Nanobody design against a bacterial thioesterase

The target was a bacterial thioesterase, an enzyme that hydrolyzes thioester bonds. The site lay across its beta strands and neighboring loops, mixing hydrophobic side chains with polar and positively charged ones. All structures and binding changes were computed, and none was checked by experiment.

Target sequence, possibly a single domain: MSQPEHLRSDYVHFQPITTRWHDNDLYGHVNNVVYYGFFDSAVNTYLIEVGGLDIHEGEVIGFVVSSSCDYFASIAFPERIEVGLRVSKLGNSSVQYELAIFKQGEDEACAAGRFVHVFVDRASNRPVPIPETLRQALARLLRD

Starting nanobody: EVQLVESGGGLVQAGGSLRLSCVASGITIKNDIMAWYRQPPGNERDWVATIDGDNLFYADSVKGRFTVSRDNAKNTLYLQMNSLEPEDTATYYCWDIDEDIWGQGTLVTVSS

Predicted structure:
Amino acid sequence: MSQPEHLRSDYVHFQPITTRWHDNDLYGHVNNVVYYGFFDSAVNTYLIEVGGLDIHEGEVIGFVVSSSCDYFASIAFPERIEVGLRVSKLGNSSVQYELAIFKQGEDEACAAGRFVHVFVDRASNRPVPIPETLRQALARLLRD
Amino acid sequence: EVQLVESGGGLVQAGGSLRLSCVASGITIKNDIMAWYRQPPGNERDWVATIDGDNLFYADSVKGRFTVSRDNAKNTLYLQMNSLEPEDTATYYCWDIDEDIWGQGTLVTVSS
């Protein structure tokens, strides 16, 4: 089957992810539901480590309003993988992430995902402008 | 010039239904990520639903009762609200997330 072009070179930031024994389902492959966890971990790790997101005390958090994943090839524990990340659109309160999973040493993605965050005030859940530090970190990932 | 205009709000008894419309002008919403939000009186604005291409997402409080949809020929976003409860009383807003444009809102009041 011809698949869309999701090459390692299309992504900006790469987050290593450790697969776990429990990630495999009874068929010996990582369950599709777990893929969203990999994407979520990669995005939030970037926001925390580069963007300065304070998950405990911060006033602003990211709220997922859209998420999807396309699956091209299976992965299985104990394969080494990483999540590629880029930003396709950076709005006033929202960001669209493009994500992909690569096996170590491979240039074609095993899966590709898209997340949309709306940044909200933690107390009120009201959409707010992306805080400047977070915006600068996300802007480094912009790739059309 | 660029506007989103909501309509279809009003007074309805609990258990009733309403369909809200959000008509866009000056932009085409066909490929945009669109959302509905609501603001109960004296409370914060809350996410209700998102439409992103063919994918639909709902807040837990409205799942199974509300349906978001879009009519590209009319450049209009809809929210079908069934089995309304007094807790659904709010001003409902549409939001074009891609363009960062909000409508002015339409009030829905659900009486017991």

Numbering runs sequentially along each chain, without an antibody scheme. At the start, the binder's CDR2 lay against target Val65, Ser66 and Arg114, while CDR3 reached Asn92, Ser93, Gln96, Val118 and Pro127. Binder Ile33 in CDR1 touched target Gln96 and Val116, and framework residues covered target Phe63, Val65 and the loop from Ser124 to Pro127. Each step made one or two swaps in the reference, the best design so far, and was compared with it.

Step 1. When binder Phe57 in CDR2 was swapped to Trp, predicted affinity fell sharply. Phenylalanine had rested against target Ser66, but the variant could not be placed reliably on the target. The larger indole ring may have been hard to fit against this strand. The starting design remained the reference.

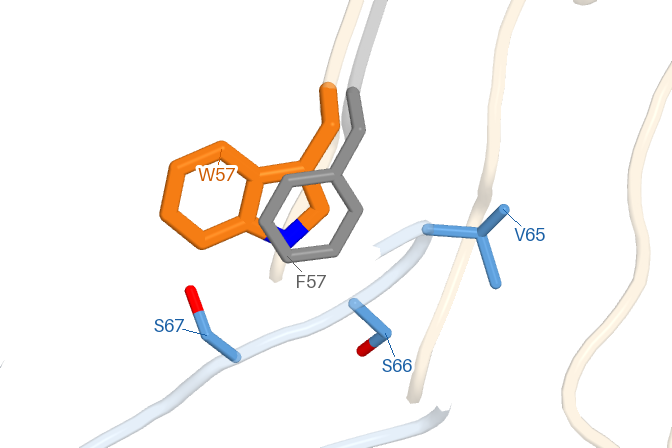
Phe57 to Trp near target Val65, Ser66 and Ser67; close-ups show old side chains in gray, new ones in orange and target residues in blue. Dashes in these pictures mark polar contacts in a single prediction; the description keeps to bonds found in a majority of the models.

Step 2. Modelled binding after swapping Phe57 to Trp together with Trp95 to Phe in CDR3 was much weaker. Binder Trp95 had covered target Ser93, Val118 and Pro127, and no dependable pose emerged. Since Trp57 alone had fared similarly, this said little about Phe95. Both swaps were dropped.

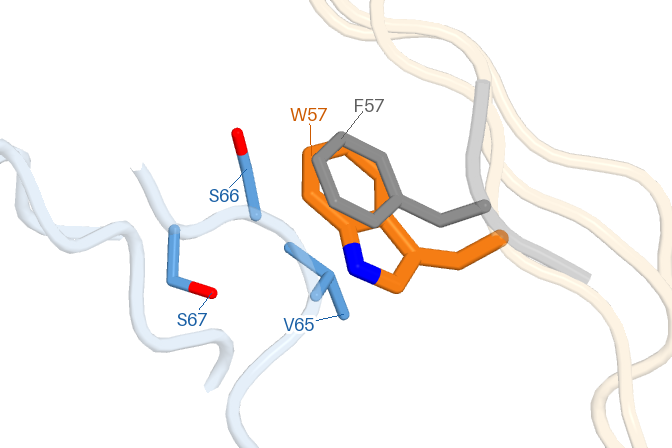
The Phe57 to Trp swap of this pair, beside target Val65, Ser66 and Ser67.

Step 3. The Asp52 to Ala variant, changed in CDR2, was predicted to bind far less strongly. The aspartate had hydrogen-bonded to target Ser66 and formed a salt bridge with target Arg114. Alanine can do neither, and the model found no convincing complex. This position probably needed a polar group, though the swap could not separate charge from hydrogen bonding. Asp52 stayed.

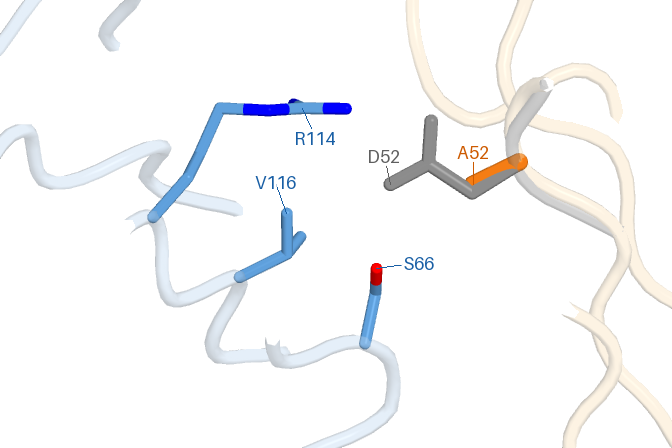
Asp52 to Ala near target Ser66, Arg114 and Val116, with the variant laid onto the earlier pose.

Step 4. The CDR1 pair Thr28 to Asp and Ile33 to Val was computed to enhance affinity. Binder position 28 made no stable contact before or after. Ile33 had sat against target Gln96 and Val116, whereas the shorter valine only grazed these and Arg114. The contacts did not explain the gain, and neither swap could be credited alone. This variant became the reference.

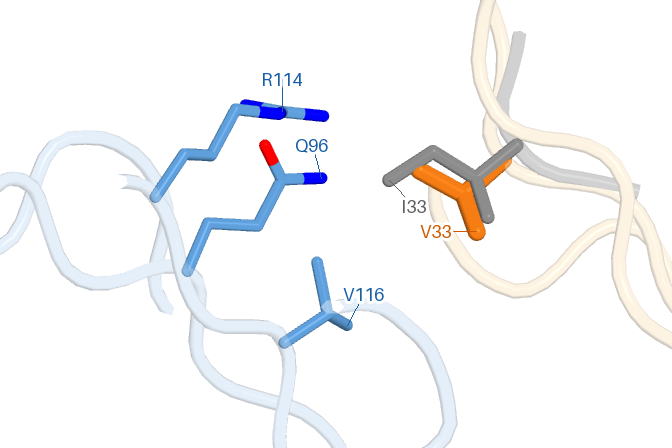
Ile33 to Val with target Gln96, Arg114 and Val116.

Step 5. With Thr50 to Phe in CDR2 and Ile97 to Leu in CDR3, expected affinity dropped steeply. Binder Thr50 had lain against target Val65 and hydrogen-bonded to its backbone, while Ile97 had rested on target Val118. In a changed pose, Phe50 met target Val65, Ser94, Val116 and Val118, and Leu97 made only glancing contact. Trading a small hydrogen-bonding side chain for a ring may have displaced the binder, but the swaps were not separated. Neither was kept.

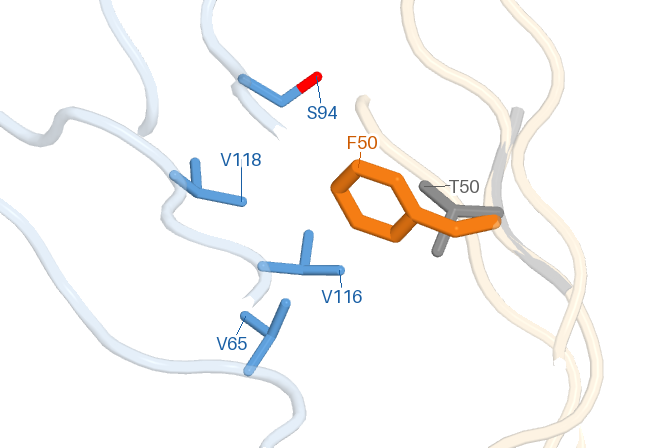
Thr50 to Phe near target Val65, Ser94, Val116 and Val118, with the old binder laid onto the new pose.

Step 6. Predicted binding after swapping Asp98 to Gly in CDR3 was far weaker. In the reference, this aspartate formed a salt bridge with target Lys89 and a hydrogen bond with target Gln96. The variant had no trustworthy pose. Glycine probably cost both interactions and may also have loosened the loop. The reference was unchanged.

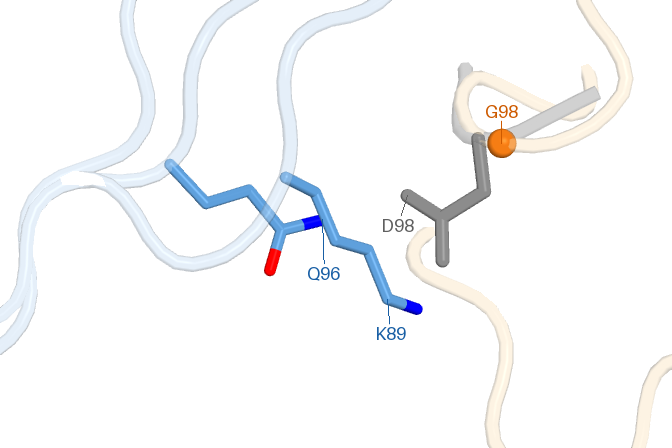
Asp98 to Gly near target Lys89 and Gln96, with the variant laid onto the earlier pose.

Step 7. The Phe57 to Asn variant was predicted to bind more strongly. The ring had lain over target Val65, Ser66 and Ser67. Asparagine still touched Val65 and Ser66, and added hydrogen bonds to Ser66 and the Ser67 backbone; nearby binder Asn55 gained bonds to the same partners. A compact amide apparently suited this serine-rich strand by engaging polar groups that a ring could only cover. This became the reference.

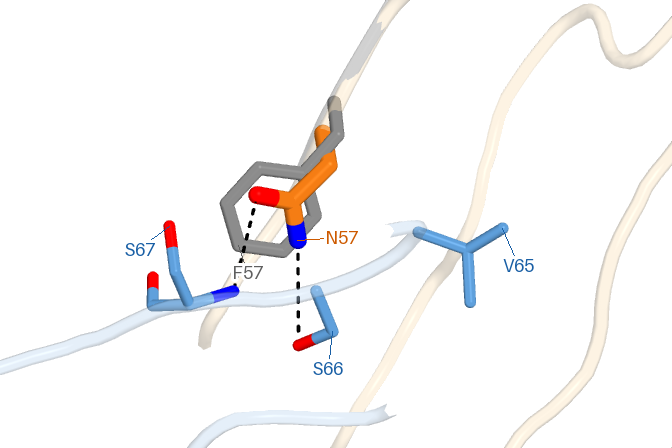
Phe57 to Asn against target Val65, Ser66 and Ser67.

Step 8. Swapping Asp98 to Tyr was computed to lower affinity. Tyrosine kept a hydrogen bond to target Gln96 and lay against target Lys89, Ser94 and Gln96, while binder Ile97 settled onto target Val118. The salt bridge to Lys89 was gone, however. Together with the glycine result, this suggested that the negative charge was worth more than the added packing. Asp98 was retained.

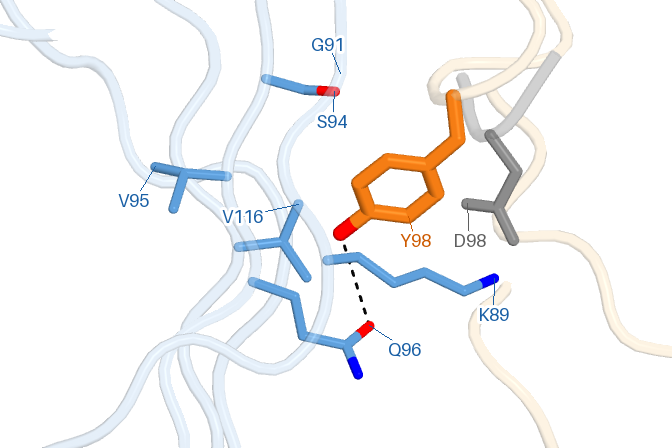
Asp98 to Tyr among target residues including Lys89, Ser94 and Gln96.

Step 9. When binder Val33 was swapped back to Ile, predicted affinity was essentially preserved. Valine had only brushed target Gln96 and Arg114, whereas isoleucine fitted against Gln96 and Val116. The closer contact brought no clear benefit. This hinted that Asp28 had mattered in step 4, although the background now also included Asn57. The reference kept Val33.

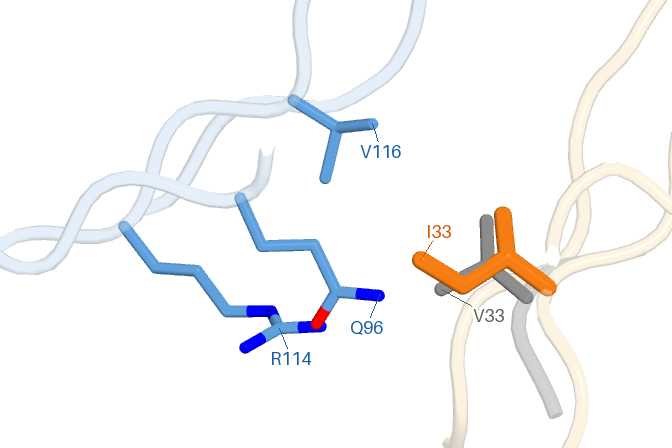
Val33 to Ile with target Gln96, Arg114 and Val116.

Step 10. Modelled binding after the CDR3 swaps Ile97 to Tyr and Asp98 to Glu was much weaker. Binder Ile97 had lightly touched target Val65, Ser94 and Val118, and Asp98 had engaged target Lys89 and Gln96. The variant could not be positioned with confidence. Tyrosine may have crowded the surface, or the longer glutamate may have misplaced its charge. Both were discarded.

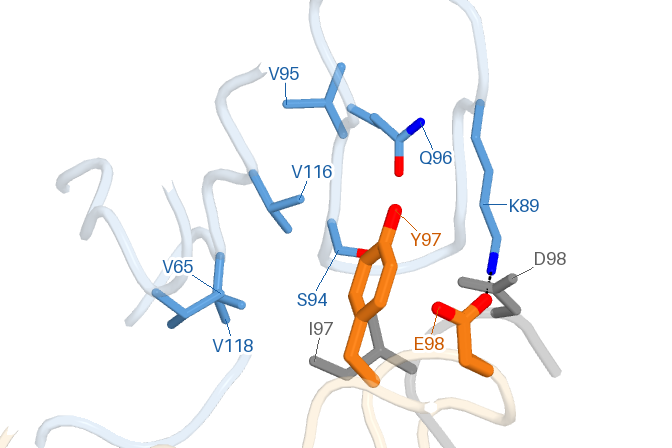
Ile97 to Tyr and Asp98 to Glu near target residues including Val65, Lys89, Gln96 and Val118.

Step 11. The Asn55 to Ala variant, changed in CDR2, was expected to bind about as strongly. Asparagine's hydrogen bonds to target Ser66 and the Ser67 backbone gave way to faint contact with Ser66 and Ser68, and binder Asp52 stopped packing against Ser66. Those bonds seemed dispensable, perhaps because binder Asn57 served the same partners. The reference kept Asn55.

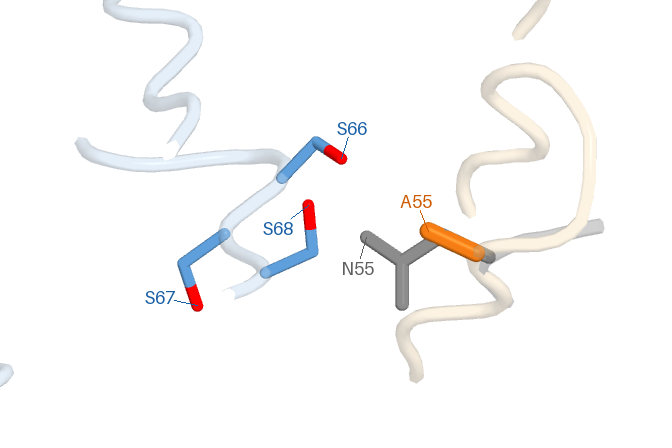
Asn55 to Ala beside target Ser66, Ser67 and Ser68.

Step 12. The pair Asn57 to Gln and Ile97 to Val was predicted to reduce affinity. Glutamine still touched target Ser66 but lost asparagine's hydrogen bonds and its contact with target Val65. Binder Val97 made a backbone hydrogen bond to target Ser94 in place of isoleucine's light contacts. An extra methylene plausibly put the amide out of position, though Val97 may have contributed. Neither swap was carried forward.

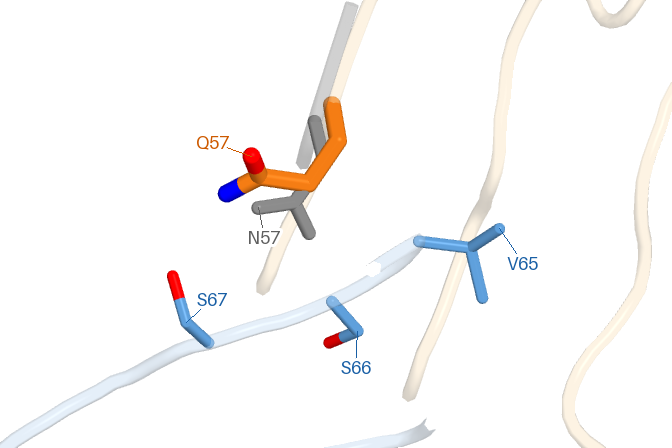
Asn57 to Gln beside target Val65, Ser66 and Ser67.

Step 13. Once Asp100 in CDR3 was swapped to Ser, computed affinity slipped. The aspartate had packed against target Asn92 and hydrogen-bonded to it, while serine scarcely reached it. The shorter, neutral side chain was probably a poorer partner for this loop's amide. Asp100 stayed.

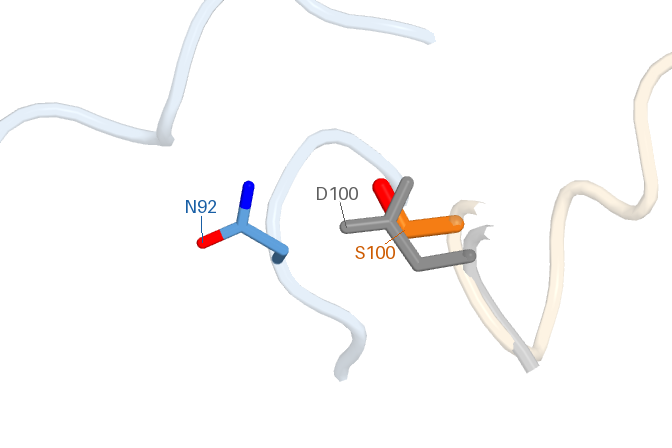
Asp100 to Ser next to target Asn92.

Step 14. Predicted binding after swapping Asn57 to Arg and Trp95 to Leu was far weaker, and no reliable pose was found. Long, charged arginine seemed ill suited to copying asparagine's close bonds with target Ser66 and Ser67. Leucine offered less surface than tryptophan for target Ser93, Val118 and Pro127. Either could have been responsible, and the reference stood.

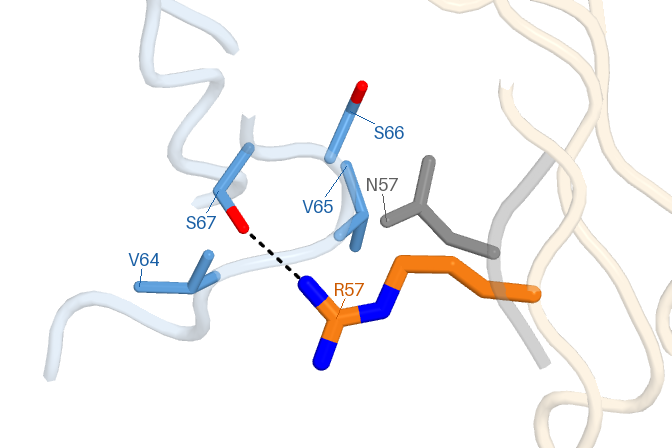
Asn57 to Arg near target Val64, Val65, Ser66 and Ser67.

Step 15. The variant with Thr50 to Met and Asn57 to Met was predicted to bind much less strongly. The pose changed, leaving binder Met50 on target Val116 and Val118, and Met57 on target Lys89, Ser94, Val95 and Gln96. The old side chains' hydrogen bonds along target Val65 to Ser67 were lost. These directional bonds may have aligned CDR2 in a way that flexible hydrophobic chains could not. Both swaps were dropped.

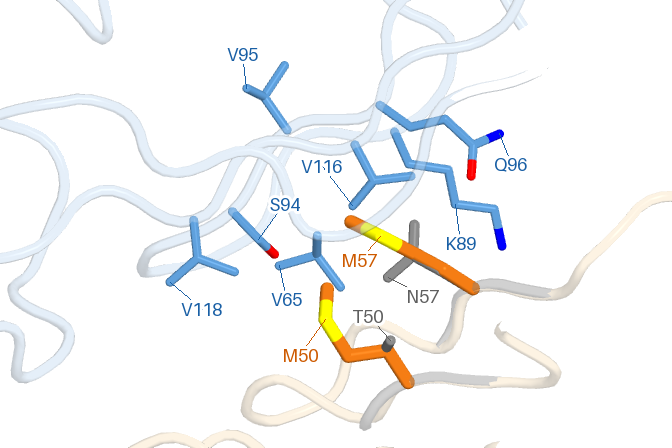
Thr50 to Met and Asn57 to Met near target Val65, Lys89, Gln96 and Val118, with the old binder laid onto the new pose.

Step 16. Asn31 to Asp in CDR1, combined with Asp52 to Asn, was computed to enhance affinity. Binder position 31, previously without a lasting contact, made a backbone hydrogen bond to target Lys89. Position 52 gave up target Ser66 and the Arg114 salt bridge for a hydrogen bond to target Gln96. Binder Asp98 lost its own bond to Gln96, and Ile97 packed against target Val118. Neither swap was isolated, but a negative charge at 52 was apparently unnecessary here. This became the reference.

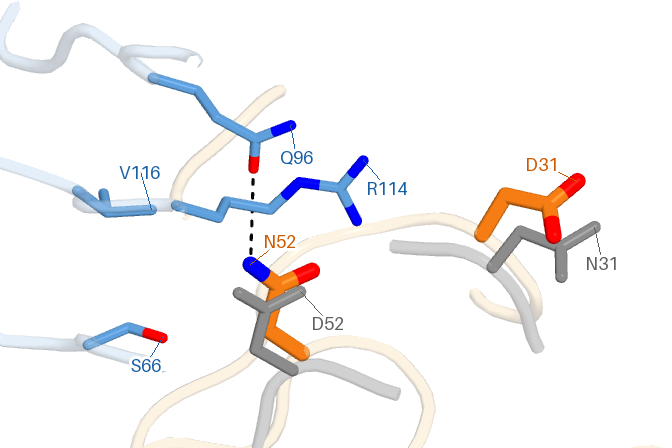
Asp52 to Asn and Asn31 to Asp, with target Ser66, Gln96, Arg114 and Val116.

Step 17. With Asn52 to Phe and Asn57 to Asp, predicted affinity declined. The binder sat differently, with Phe52 against target Phe63, Val65, Val118, Val120 and Pro127, and Asp57 in a salt bridge with target Arg126. These contacts apparently failed to make up for leaving the earlier pose, where the asparagines had bonded to target Gln96, Ser66 and Ser67. Neither swap was kept.

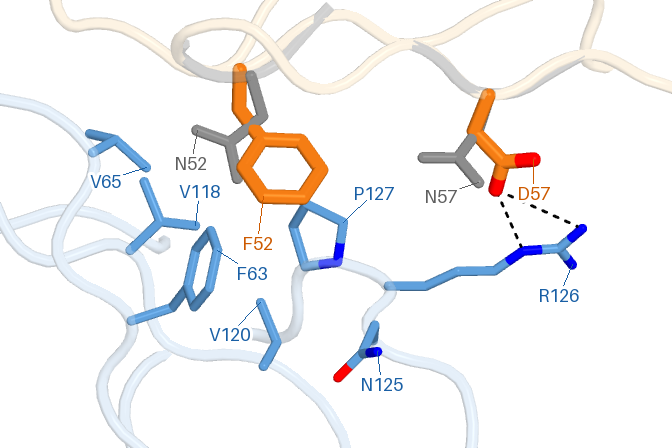
Asn52 to Phe and Asn57 to Asp near target Phe63, Val65, Arg126 and Pro127, with the old binder laid onto the new pose.

The best design came from step 16 and carried Thr28 to Asp, Asn31 to Asp, Ile33 to Val, Asp52 to Asn and Phe57 to Asn. It was predicted to bind far better than the starting nanobody, with a confidently modelled interface.

Final nanobody: EVQLVESGGGLVQAGGSLRLSCVASGIDIKDDVMAWYRQPPGNERDWVATINGDNLNYADSVKGRFTVSRDNAKNTLYLQMNSLEPEDTATYYCWDIDEDIWGQGTLVTVSS

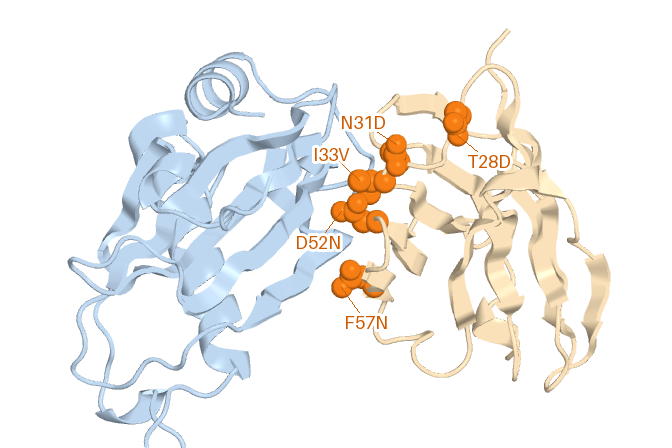
The final complex, with the target in pale blue, the binder in pale orange and side chains that differ from the start as orange spheres.

Against this target, the predictions favored compact hydrogen-bonding side chains in CDR2: Asn57 for target Ser66 and Ser67, a polar residue at 52, and probably Thr50 for the target's Val65 backbone. In CDR3 they favored Asp98 opposite target Lys89 and Asp100 opposite target Asn92. Hydrophobic cover came from binder Trp47 on target Phe63 and Val65, and from Trp95, Ile97 and Trp102 around target Val118 and Pro127, though none of these was tested alone. Binder position 33 accepted valine or isoleucine, and 55 tolerated alanine.

The predictions argued against tryptophan at 57, alanine at 52, serine at 100 and removing the charge at 98. Larger residues at 50 and long ones at 57 also fared poorly, though only in paired swaps. Extra hydrophobic contact did not pay where it came at the cost of well-placed polar interactions.